Interviewer: The target is a PAS domain-containing protein from Halomonas sp.: MSIGPVELAHFWDLSPTGHAVVDEHGILLAANRTLANWMEEPPAALIGSPASELFTPTSRVLYLGLLAYRLAVGSRAEEIHLELAIPGGIPMPVLCSGRRIRYQGAHLVLLTLQEFSRKHAFEKEILEARQASEQHLKQREAR

The starting binder is a nanobody: EVQLVESGGGLVQAGGSLRLSCVASGISVSFFRSAWYRQPPGNERDWVATIAGTVTNYADSVKGRFTVSRDNAKNTLYLQMNSLEPEDTATYYCWDAFRNIWGQGTLVTVSS

Where do they meet?

Designer: On a patch of target loops and helices. The nanobody's R33 forms a salt bridge with target E41, its CDR2 loop lies along target A45 to S49, and its CDR3 loop reaches target P57 and A85 to P87. Numbering is sequential along each chain, not by an antibody scheme. None of these binders has been made or assayed, so every structure and outcome is a prediction.

Interviewer: What does F32M do in CDR1?

Designer: It scores below the starting design. Binder F32 rests against target R60, while the methionine variant has no reliable pose. A flat ring may support that arginine better than a flexible chain does.

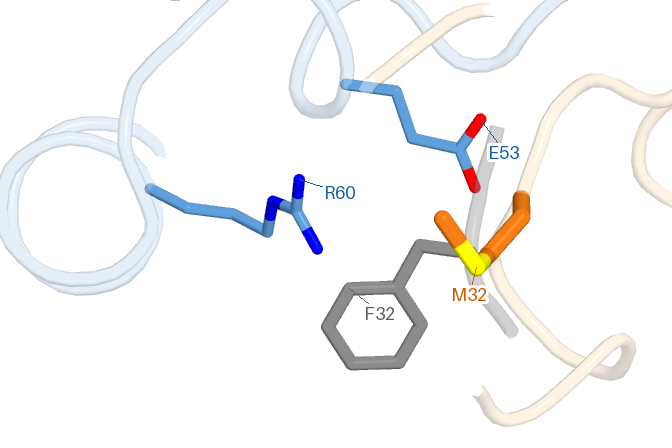
F32M beside target E53 and R60, with the old side chain gray, the new one orange and target residues blue. Each close-up shows one of several predicted models, with close polar atoms joined by dashes; some don't hold up in repeat predictions, and the text doesn't count them.

Interviewer: And F98Q, in CDR3?

Designer: Predicted affinity is about unchanged, so F98 stays. Packing against target P57 gives way to a hydrogen bond with target R60, apparently an even trade.

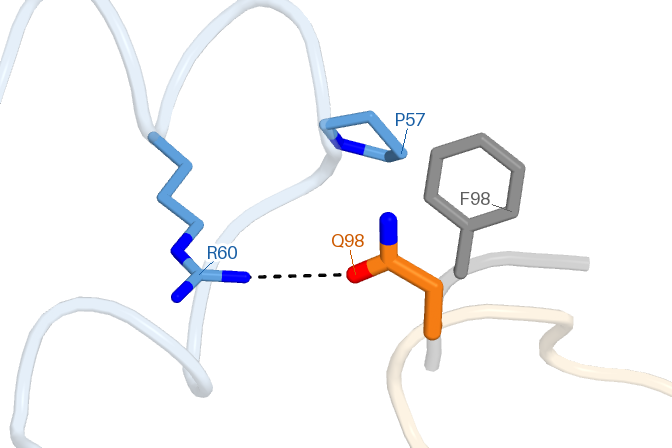
F98Q with target P57 and R60.

Interviewer: What about R99N next door?

Designer: It is predicted to bind worse. Binder R99 has no lasting contact with the target, yet the variant cannot be placed with confidence. The contacts don't explain this.

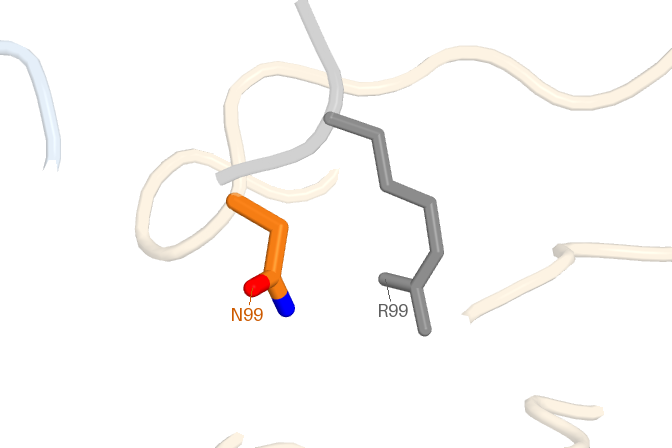
R99N, with no target residue near enough to draw.

Interviewer: How does G53S fare in CDR2?

Designer: It scores far above the start and becomes the best design so far. Glycine makes no steady contact, whereas serine forms two hydrogen bonds with target E53, one through the backbone. Elsewhere, binder R45 gains a salt bridge to target E40, binder T50 packs against target E41, and binder T54 hydrogen-bonds to the backbone of target G48. The small hydroxyl side chain probably helps seat the whole loop.

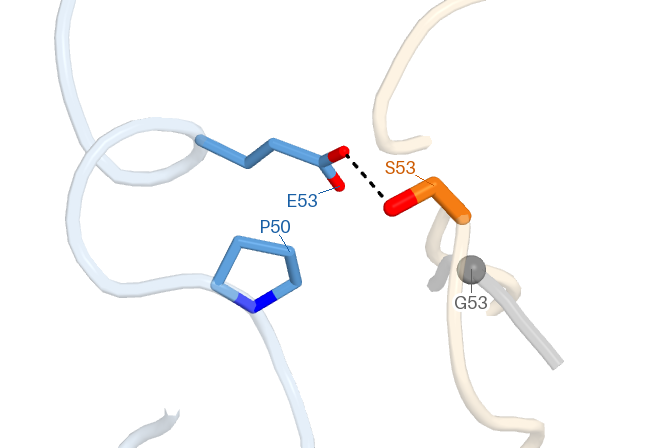
G53S with target P50 and E53.

Interviewer: With that serine in place, what does V29I do?

Designer: Predicted affinity falls sharply. Binder V29, in CDR1, has no stable target contact, and isoleucine leaves the pose uncertain. The extra bulk might disturb the loop, but the contacts offer no explanation.

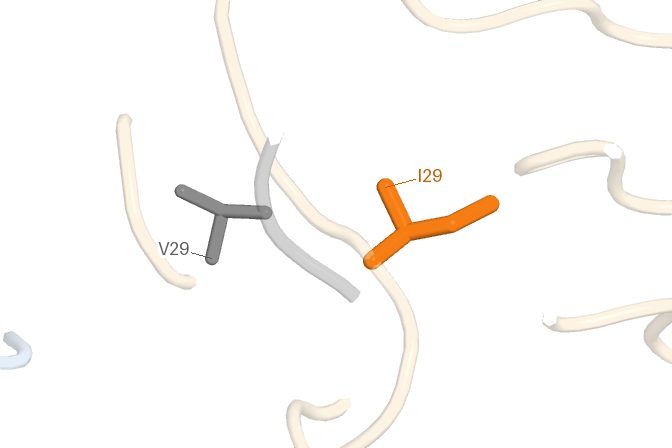
V29I laid onto the earlier pose, with no target residue close enough to draw.

Interviewer: What about S53L?

Designer: The calculation strongly disfavors it and finds no dependable pose. Leucine lacks serine's hydroxyl and would put a greasy group beside the charge of target E53.

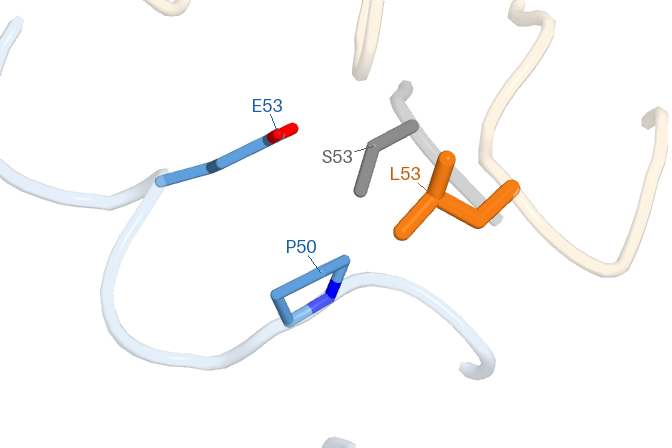
S53L with target P50 and E53.

Interviewer: And A52I together with F98Y?

Designer: The pair scores far below the best design so far. Binder A52 sits against target S49 and binder F98 against target P57, but the variant has no clear placement. Isoleucine may crowd CDR2, though neither mutation can be blamed alone.

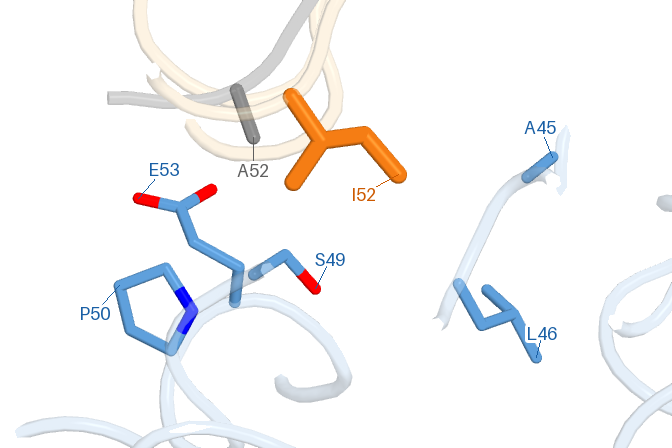
A52I with target A45, L46, S49, P50 and E53.

Interviewer: What does A97S do in CDR3?

Designer: It scores about level and is not kept. Alanine only grazes target E53, P57 and A85. Serine also brushes target R60 but adds no firm contact, and binder T50 loses its packing against target E41.

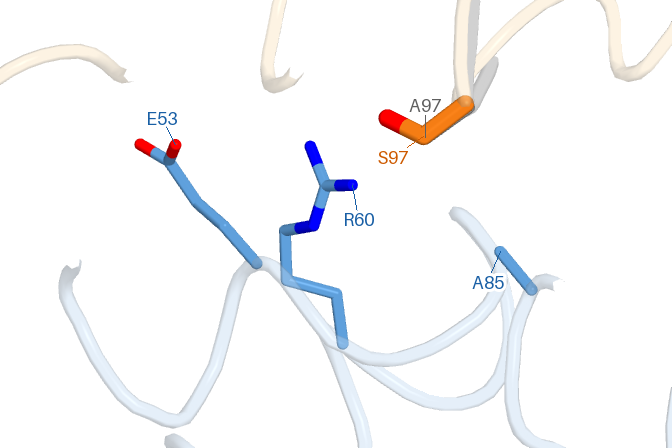
A97S with target E53, R60 and A85.

Interviewer: How about S53K?

Designer: It is predicted to bind far worse, with no trustworthy pose. Lysine could in principle pair with target E53, but it is probably too long to reproduce serine's close hydrogen bonds.

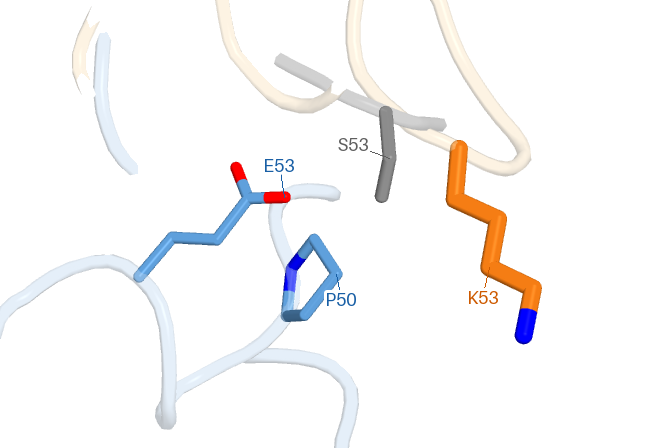
S53K with target P50 and E53.

Interviewer: And S53P?

Designer: That is computed to be highly unfavorable, and the pose is again unresolved. Proline has neither a hydroxyl nor a backbone NH to offer target E53, and it may also distort the loop.

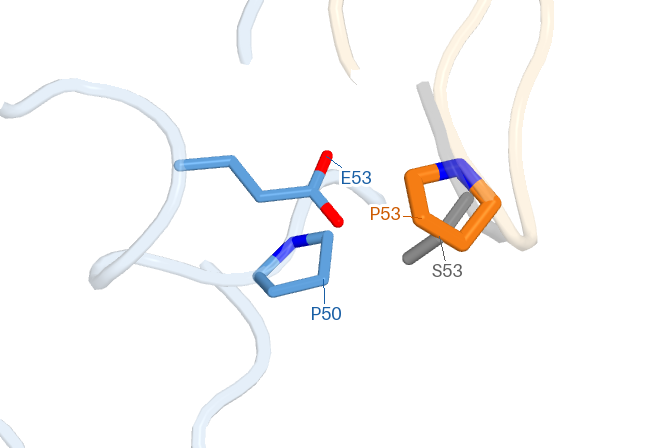
S53P laid onto the earlier pose, with target P50 and E53.

Interviewer: What happens with F98D?

Designer: Predicted affinity rises, making this the best design so far. Aspartate keeps the contact with target P57 and adds a salt bridge to target R60. Binder R33 also gains a hydrogen bond to target S49, and binder V55 packs against that serine. Since neutral glutamine reaches target R60 without a gain, the charge, perhaps with the retained packing, seems to matter.

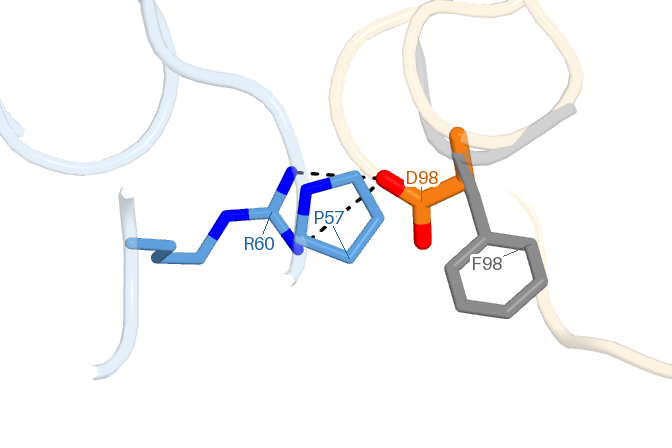
F98D with target P57 and R60.

Interviewer: And F32L combined with A52S?

Designer: The calculation favors the pair, and both are carried forward. Binder F32 by now only skims target R60, whereas leucine nestles against target E53 and R60. At binder position 52, serine turns simple packing against target S49 into a hydrogen bond. This variant alone cannot divide the credit.

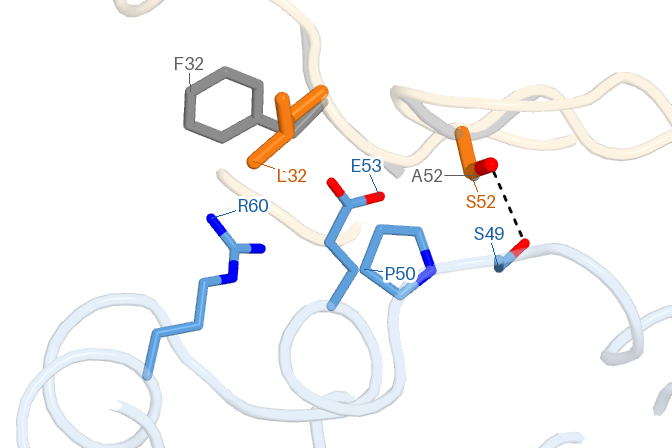
A52S and F32L with target S49, P50, E53 and R60.

Interviewer: What about L32M with S53G?

Designer: Predicted affinity falls steeply, and no convincing pose emerges. The variant gives up both the leucine lying against target E53 and R60 and the serine bonded to target E53. Earlier variants suggest either loss could contribute.

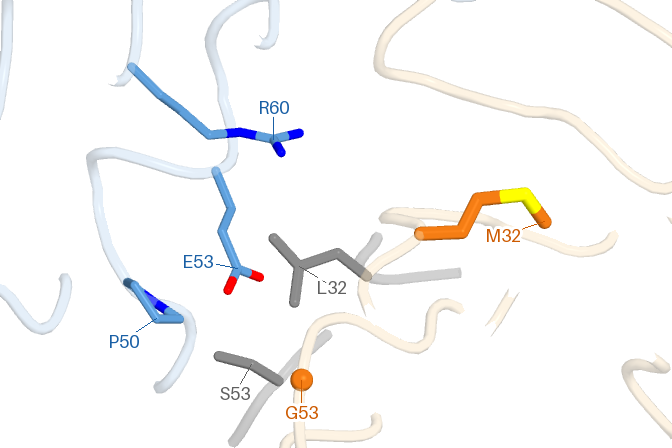
S53G and L32M laid onto the earlier pose, with target P50, E53 and R60.

Interviewer: How do T54Y and W95V fare together?

Designer: They score far below the best design so far, without a settled pose. Binder T54 hydrogen-bonds to the backbone of target G48 and touches target P50, while binder W95 covers target A85, I86 and P87. Tyrosine may be too large and valine too small, but their effects cannot be separated.

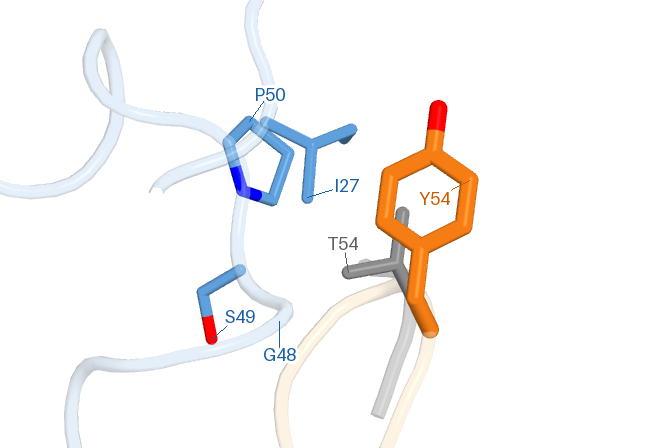
T54Y with target I27, G48, S49 and P50.

Interviewer: What does A97K do?

Designer: It is computed to be unfavorable. Alanine only brushes target A85, while lysine packs against target E41 and forms a salt bridge with it. However, the pose shifts: binder R33 loses its own bridge to that glutamate and ends up near the like charge of target R60, and binder L32 leaves target E53. The new bridge seems to cost more than it brings.

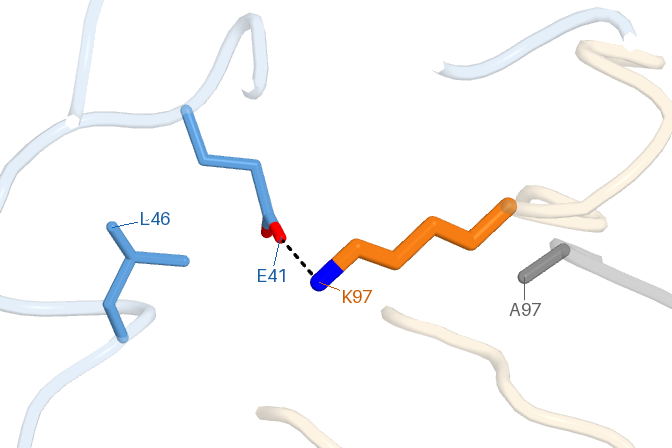
A97K with target E41 and L46, the old binder laid onto the new pose.

Interviewer: And S52A on its own?

Designer: It is predicted to bind much worse. The hydrogen bond to target S49 dwindles to a faint touch, binder Y37 comes off target P87, and binder R45 loses its salt bridge with target E40. This isolates the serine, whose hydroxyl appears important, at least with binder L32 present.

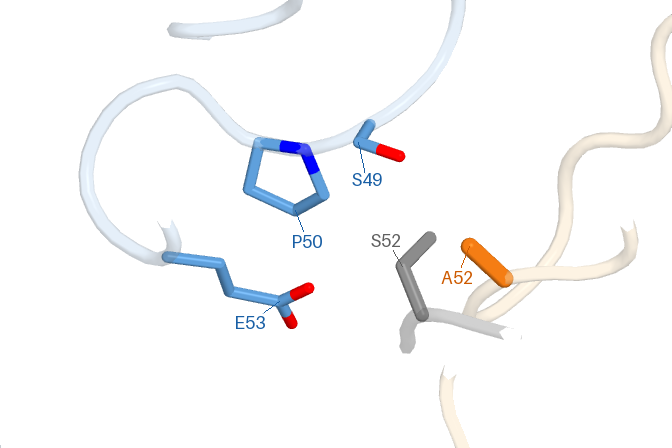
S52A with target S49, P50 and E53.

Interviewer: What about A35L in CDR1?

Designer: The calculation is roughly indifferent, so alanine stays. Leucine presses against target E41, which alanine hardly reaches, while binder Y37 trades packing against target P87 for target E40. The changes may cancel out.

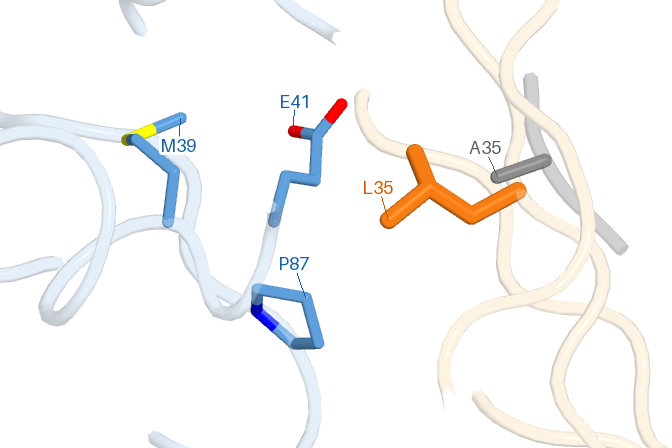
A35L with target M39, E41 and P87.

Interviewer: And A97F?

Designer: It is strongly disfavored by the calculation. Alanine's light touch on target A85 gives way to an uncertain pose. With serine tolerated and lysine unfavorable, this position seems to suit small residues.

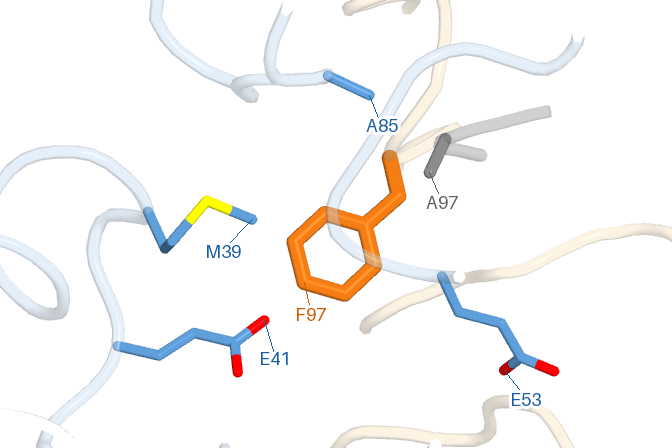
A97F laid onto the earlier pose, with target M39, E41, E53 and A85.

Interviewer: Which design comes out best overall?

Designer: The one carrying F32L, A52S, G53S and F98D, which scores far above the start and has a confidently predicted interface: EVQLVESGGGLVQAGGSLRLSCVASGISVSFLRSAWYRQPPGNERDWVATISSTVTNYADSVKGRFTVSRDNAKNTLYLQMNSLEPEDTATYYCWDADRNIWGQGTLVTVSS

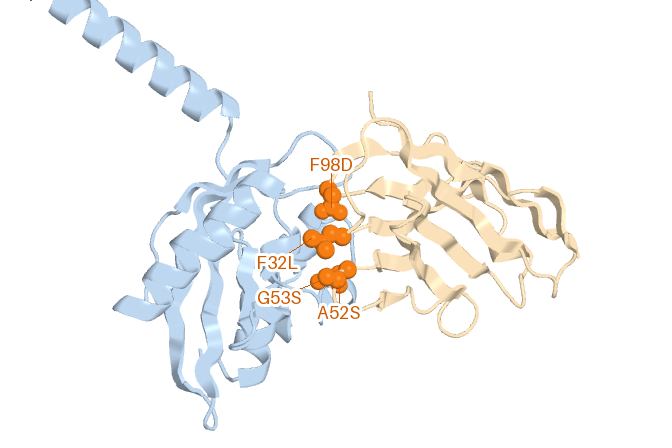
The final complex, with the target pale blue, the binder pale orange and the side chains changed from the start as orange spheres.

Interviewer: So what does this target want from a binder?

Designer: The predictions favor small hydrogen-bonding side chains in CDR2, with binder S52 facing target S49 and binder S53 facing target E53. Around target R60, they favor aspartate at binder position 98 and accommodate leucine at 32, though leucine's separate contribution is unknown.

The modelled interface also rests on unchanged residues. Binder R33 and R45 pair with target E41 and E40, and binder T54 and N57 hydrogen-bond to the target backbone. Aromatic side chains supply much of the packing, with binder W47 over target E41, P42 and A45, and binder Y37, W95 and W102 around target P87.

The predictions argue against long side chains or proline at binder position 53, losing the hydroxyl at 52, methionine at 32, and large residues at 97, even one that makes a salt bridge. They also favor keeping binder V29 and R99, although neither steadily touches the target.